Designing a minibinder against EutQ

The target is ethanolamine utilization protein EutQ from Alphaproteobacteria.

Target sequence: MTKTTPARVVPFDQLDFAPRFDYGHMAKVTEVIGGGDGSLLGTGFGRFENAEIPWTVKYDEVLLVLEGEVTVRTAEGDLTAAPRDCIWLPNGTELTYIAESALVFYAIQPTNWAEE

Starting binder: RTVREQIRDLFLRIKERMRDGRVPAAAKAAVRILELAAANGVPVEELRRMAREYLGAERLSNAIAQLRQKARRNKNPVYRKALELFERLEQ

Backbone model:
């Protein structure tokens, strides 16, 4: 069990965005708080540029759009969100993230989804 | 399976796990490659060739960036060990 880190500010300007493995030219991500902090929540930021990224979510996720516009394409239709909108993505949703230029905050649960 | 086939399968597993955003699981596979190569005398040059073949330069660079980010915030030695391997393979 990872020790819970103390309450703190995580300054946005000190976060390093890393390219998303296969999609680094379209998406960069940075963790804010996650399992390494002993948290039950996984949180971070994602930055999209000319993105079209297929994904199946493996957790429950809320996306908050901070800049730009994000469309989540599903088999049942497109979900388009503008700044201050949230997108709910339940575990197992098959989707494509589509954005010309966007910044999002995400919150996910469980945080250990990636350890297996 | 031969040792090299085991290492190939681990590189392919790293590719899948990183594609899925499963950085911790990918790091474990990288440590397994380190252990197998050390135990069986597989030279680093051969591991570089396999990394280029099964991951490619861009994916390797992206994996290094993600592992650096992870290692900075998580003290589990698996991340530093995986990063050490991948940085050698990029050289």
């Amino acid at each position: 069990m990872t020790k819970t880190t103390p309450a703190r500010v995580v300054p946005f300007d000190q976060l390093d965005f890393a390219p998303r493995f296969d999609y680094g030219h379209m998406a960069k991500v940075t963790e804010v708080i996650g399992g390494g902090d002993g948290s039950l929540l996984g949180t971070g930021f994602g930055r999209f540029e000319n993105a079209e990224i297929p994904w199946t979510v493996k957790y429950d996720e809320v996306l908050l759009v901070l800049e730009g516009e994000v469309t989540v394409r599903t088999a049942e239709g497109d979900l388009t969100a503008a700044p201050r909108d949230c997108i709910w993505l339940p575990n197992g949703t098959e989707l494509t993230y589509i954005a010309e230029s966007a910044l999002v905050f995400y919150a996910i649960q469980p945080t250990n989804w990636a350890e297996e | 399976r031969t040792v090299r086939e085991q290492i190939r399968d681990l590189f392919l597993r790293i590719k899948e796990r990183m594609r899925d955003g499963r950085v911790p699981a990918a790091a474990k596979a990288a440590v397994r490659i380190l252990e197998l190569a050390a135990a069986n005398g597989v030279p680093v040059e051969e591991l570089r060739r396999m990394a280029r073949e099964y991951l490619g330069a861009e994916r390797l660079s992206n994996a290094i960036a993600q592992l650096r980010q992870k290692a900075r915030r998580n003290k589990n030695p698996v991340y530093r060990k995986a990063l050490e391997l991948f940085e050698r393979l990029e050289q």

All structures and binding outcomes here are predicted by computation, and none has been measured.

If R59N+A63L is made, the binder is predicted to bind the target far better. Both swaps lie in helix 4, facing target F21. N59 gives up the arginine's salt bridge to target D22 but stays against the ring, L63 offers it more hydrophobic surface than alanine, and binder K15 joins them. A snugger seat for F21 is a plausible cause, though neither swap can claim the gain alone. This variant becomes the parent sequence.

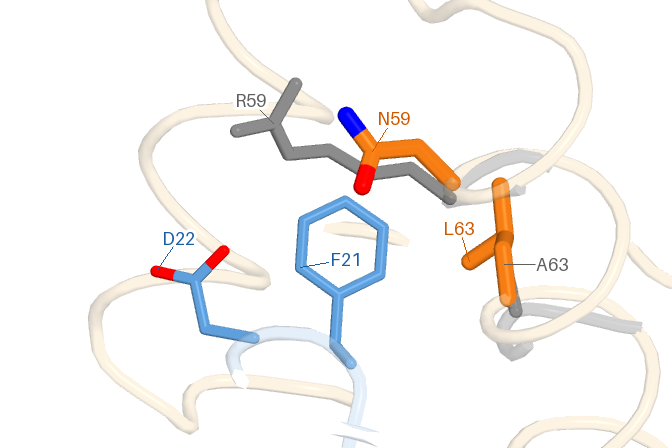
R59N+A63L beside target F21 and D22, with old side chains gray, new ones orange and target residues blue. Each close-up shows one of several predicted models, with close polar atoms joined by dashes; only those that persist from model to model count as bonds in the text.

Q66Y+Q69W in helix 4 is expected to lower affinity sharply. Binder Q66 hydrogen-bonds to the backbone of target P19, whereas tyrosine only grazes the target. W69 spreads over target D16, A18, T30 and E31 and keeps the glutamine's backbone bond to D16, but loses that to V29. Aromatic bulk seems a poor substitute for these polar contacts, and the parent sequence stays.

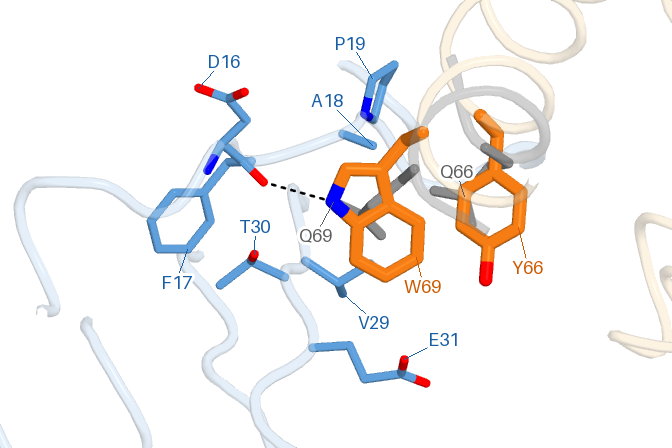
Q66Y+Q69W with target D16, A18, P19, V29, T30 and E31.

Against the parent sequence, the N59R variant is predicted to bind far more weakly. The restored arginine regains its salt bridge to target D22, but position 59 no longer rests on target F21, and neither do binder K15, M18 and R19. This suggests that enclosing the ring is worth more than the charge pair. N59 is kept.

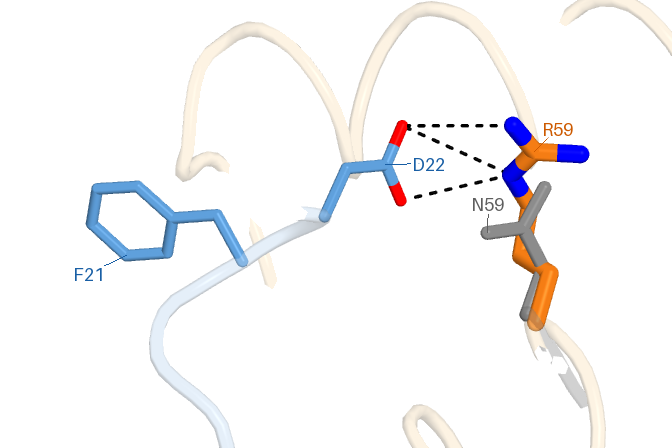
N59R with target F21 and D22.

With N62Q in helix 4, the binder is predicted to bind worse. Both amides lie against target P19 and F21, but the longer glutamine bonds to the backbone of target D22 instead of F21. Asparagine's shorter reach apparently suits this loop, so N62 stays.

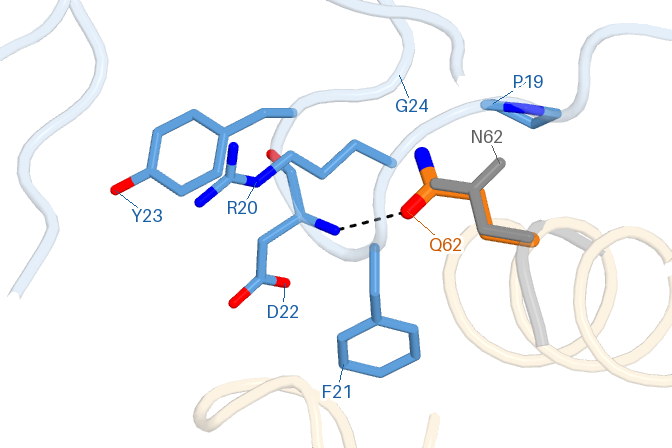
N62Q along the target loop from P19 to G24.

R73K in helix 4 is expected to leave affinity about intact. Lysine keeps the hydrogen bond to the backbone of target E31. It loses the arginine's packing on that residue, but also its closeness to the like charge of target R8, and these effects may cancel. The swap is not adopted.

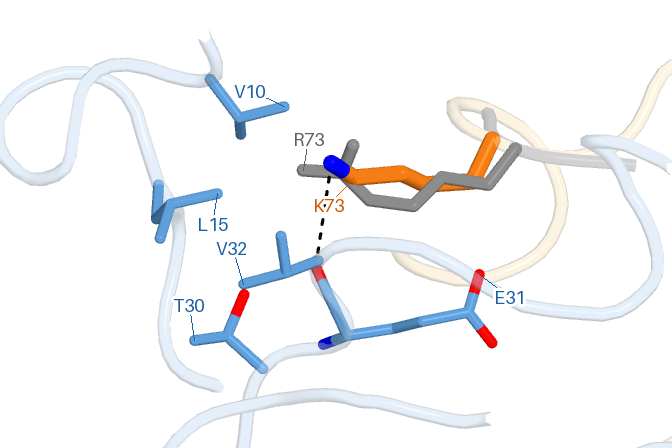
R73K near target T30, E31 and V32.

The N59A+R73H variant is predicted to bind far more weakly than the parent sequence. Alanine removes the amide that lies against target F21, and histidine shortens the side chain that reaches target E31. The model cannot place this binder reliably, so there are no new contacts to show which swap matters, and both are dropped.

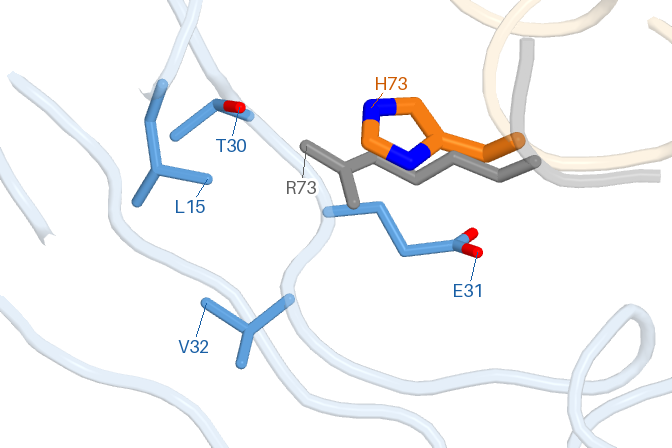
R73H near target L15, T30, E31 and V32.

If E58N+A65W is made in helix 4, predicted binding is much worse. N58 loses the glutamate's hydrogen bond to target H25. Where A65 sits against target P19, tryptophan lies over D16, F17 and A18. Binder L63 leaves target F21, and binder N62 moves its backbone bond from F21 to P19, hinting that the large ring shifts the helix. Neither swap is kept.

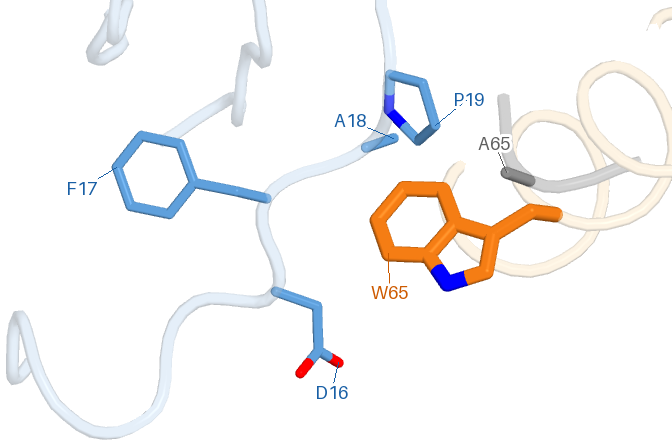
A65W with target D16, F17, A18 and P19.

M18F+D20S in helix 1 is expected to cut affinity sharply. In the parent sequence, binder M18 rests on target F21 and binder D20 forms a salt bridge with target K58. A rigid ring may crowd F21, and serine cannot supply the charge, but no dependable complex emerges to test either idea. The pair is discarded.

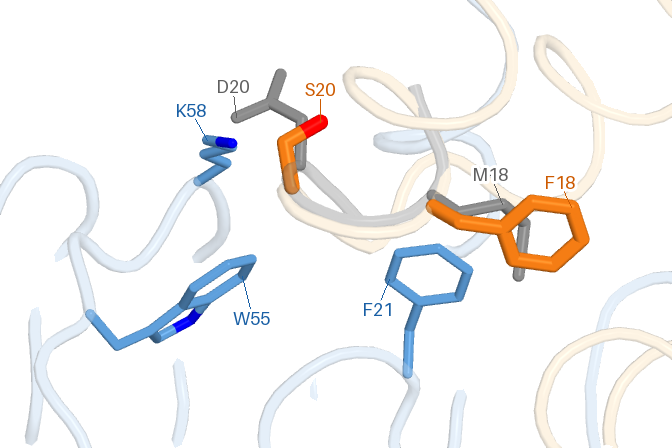
M18F+D20S with target F21, W55 and K58.

Compared with the parent sequence, A65F+Y79H is also predicted to bind far more weakly. Binder position 79, in helix 5, makes no lasting target contact before or after. F65 touches target A18 in place of P19, and again binder L63 and the N62 hydrogen bond leave target F21. The repeat suggests that position 65 has little room, although Y79H could affect the binder's fold. Both swaps are left behind.

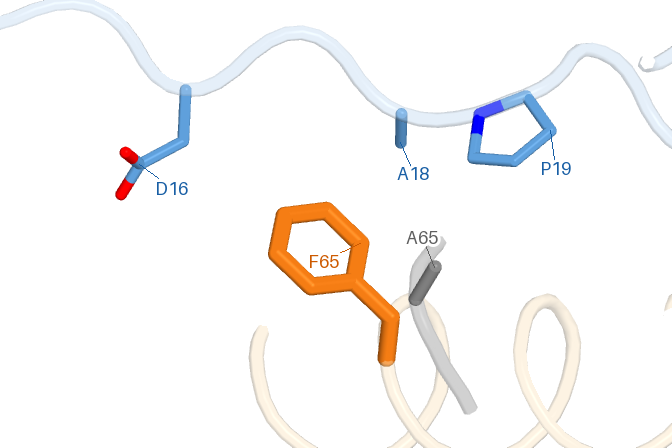
A65F with target D16, A18 and P19.

With A65V+Q69I, the binder is predicted to bind much worse. The swaps put branched, nonpolar side chains where alanine meets target P19 and glutamine bonds to the backbone of target D16 and V29. Crowding or lost hydrogen bonds could be responsible, but the modelled placement is too uncertain to say. The parent sequence stands.

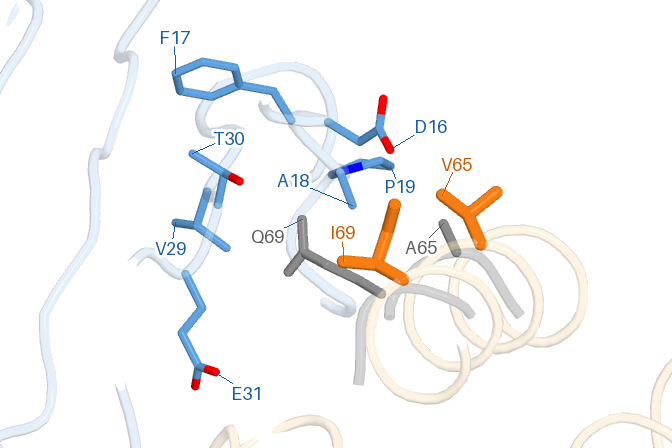
A65V+Q69I with target D16, A18, P19, V29, T30 and E31.

K28T in helix 2 is expected to leave affinity roughly unchanged. The lysine only brushes target E115 in the parent sequence, and threonine makes no consistent contact, so there is probably little to lose. K28 is retained.

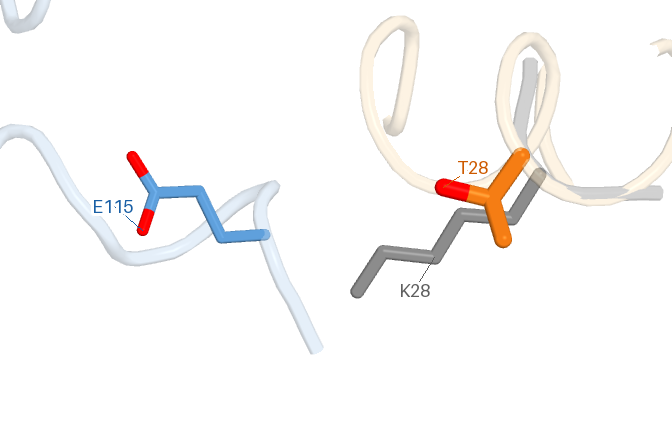
K28T near target E115.

Set against the parent sequence, the Q69F variant is predicted to bind more weakly. Phenylalanine lies on target T30 and E31 but cannot make the glutamine's hydrogen bonds to the backbone of D16 and V29. As a lone swap, it gives the clearest sign that those bonds matter more than added hydrophobic surface. Q69 stays.

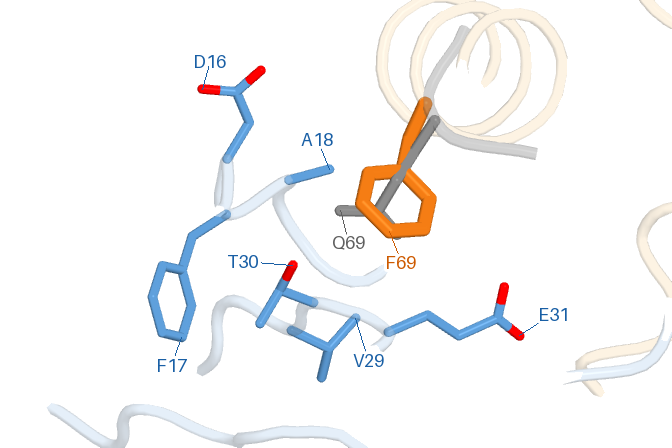
Q69F with target D16, V29, T30 and E31.

If Q66E is made, the binder is predicted to bind better. The glutamine's bond to the backbone of target P19 gives way to one with F21, and the glutamate lies along target R20 and forms a salt bridge with it. Binder M18 also gains a backbone hydrogen bond to that arginine. Adding a complementary charge with almost no change in size probably explains the gain, and this variant becomes the parent sequence.

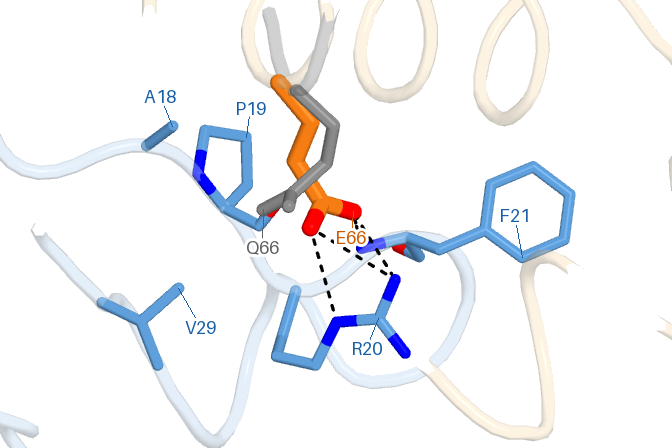
Q66E with target A18, P19, R20, F21 and V29.

K15Q+A25V is expected to leave affinity about where it is. In helix 1, Q15 rests on target F21 as the lysine does, so the charge seems dispensable. In helix 2, V25 touches target E115 instead of E116. Binder R22 and K28 lose backbone bonds to this end of the target, with no evident net cost. The swaps are not carried forward.

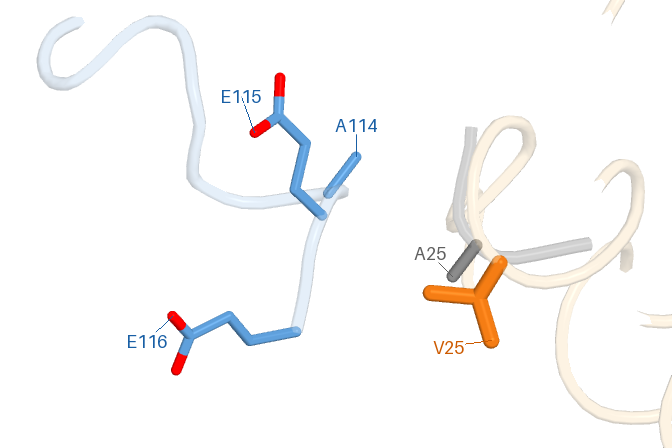
A25V with target A114, E115 and E116.

Relative to the parent sequence, K15Y+R22V is predicted to bind far more weakly. Y15 stays on target F21 and adds a hydrogen bond to target D22, but binder N62 loses its hold on F21. In the binder's loop, R22 lies across target W113, A114 and E116, while valine only skims A114. Either loss could explain the drop, and neither swap is adopted.

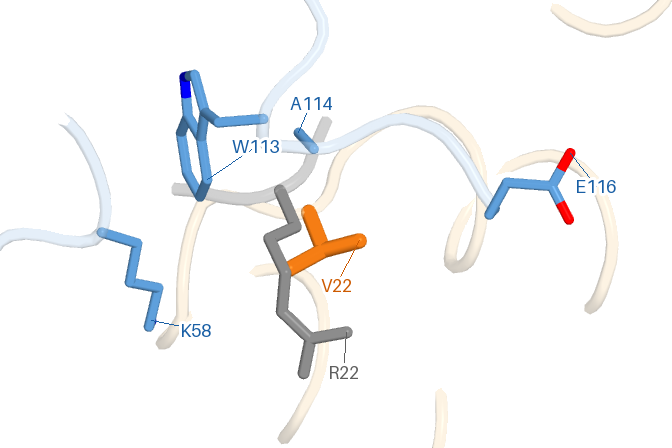
R22V with target K58, W113, A114 and E116.

With P24I+L63V, predicted binding is much worse. I24 in helix 2 touches target A114 and E115 as proline does, and V63 still meets target F21, so the contacts do not readily explain the result. Proline may help shape the start of its helix, or valine may cover the ring less well than leucine. Both swaps are dropped.

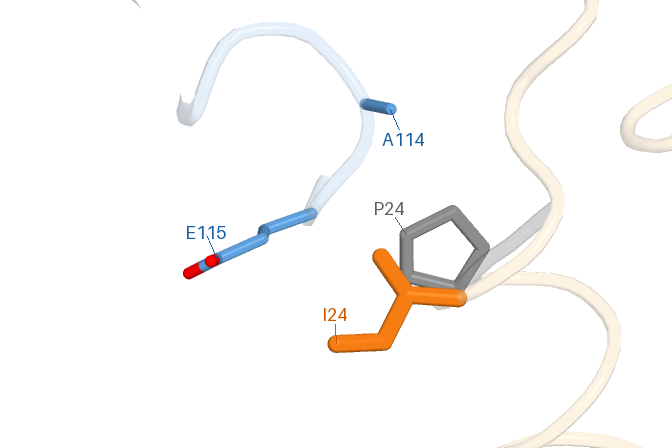
P24I with target A114 and E115.

The best design overall carries R59N+A63L+Q66E. It has a confidently modelled interface and is predicted to bind far better than the starting binder.

Final binder: RTVREQIRDLFLRIKERMRDGRVPAAAKAAVRILELAAANGVPVEELRRMAREYLGAENLSNLIAELRQKARRNKNPVYRKALELFERLEQ

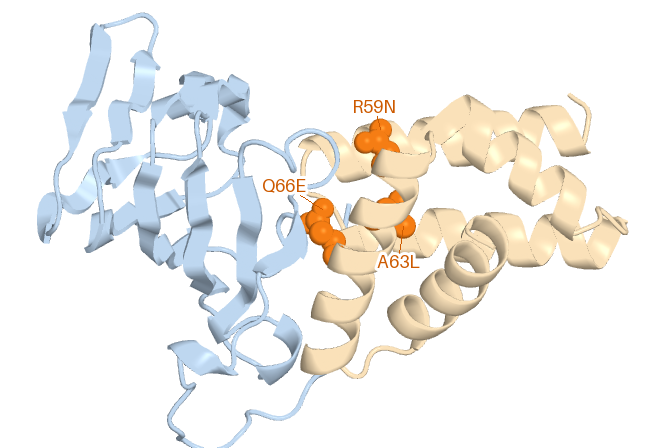
The final complex, with the target pale blue, the binder pale orange and side chains that differ from the start as orange spheres.

The predictions favor a binder built around the target loop from P19 to D22. Binder K15, M18, N59, N62 and L63 surround target F21, combining aliphatic surface with short amides at 59 and 62. Along helix 4, the models prefer a small residue at 65 against target P19, glutamate at 66 to pair with target R20, and glutamine at 69 to bond with the backbone of target D16 and V29. Binder D20, R22, P24 and E58 make flanking contacts and are prudent to keep, though each is changed only alongside another swap. There appears to be more freedom for lysine at 73, threonine at 28, and glutamine at 15 together with valine at 25.

The predictions disfavor arginine at 59 despite its salt bridge, a longer amide at 62, and phenylalanine in place of the hydrogen-bonding glutamine at 69. Every variant with an aromatic ring at binder position 15, 18, 65, 66 or 69 is predicted to bind worse, though most carry another swap. In these models, EutQ rewards a close fit around F21 and well-placed polar groups more than extra bulk.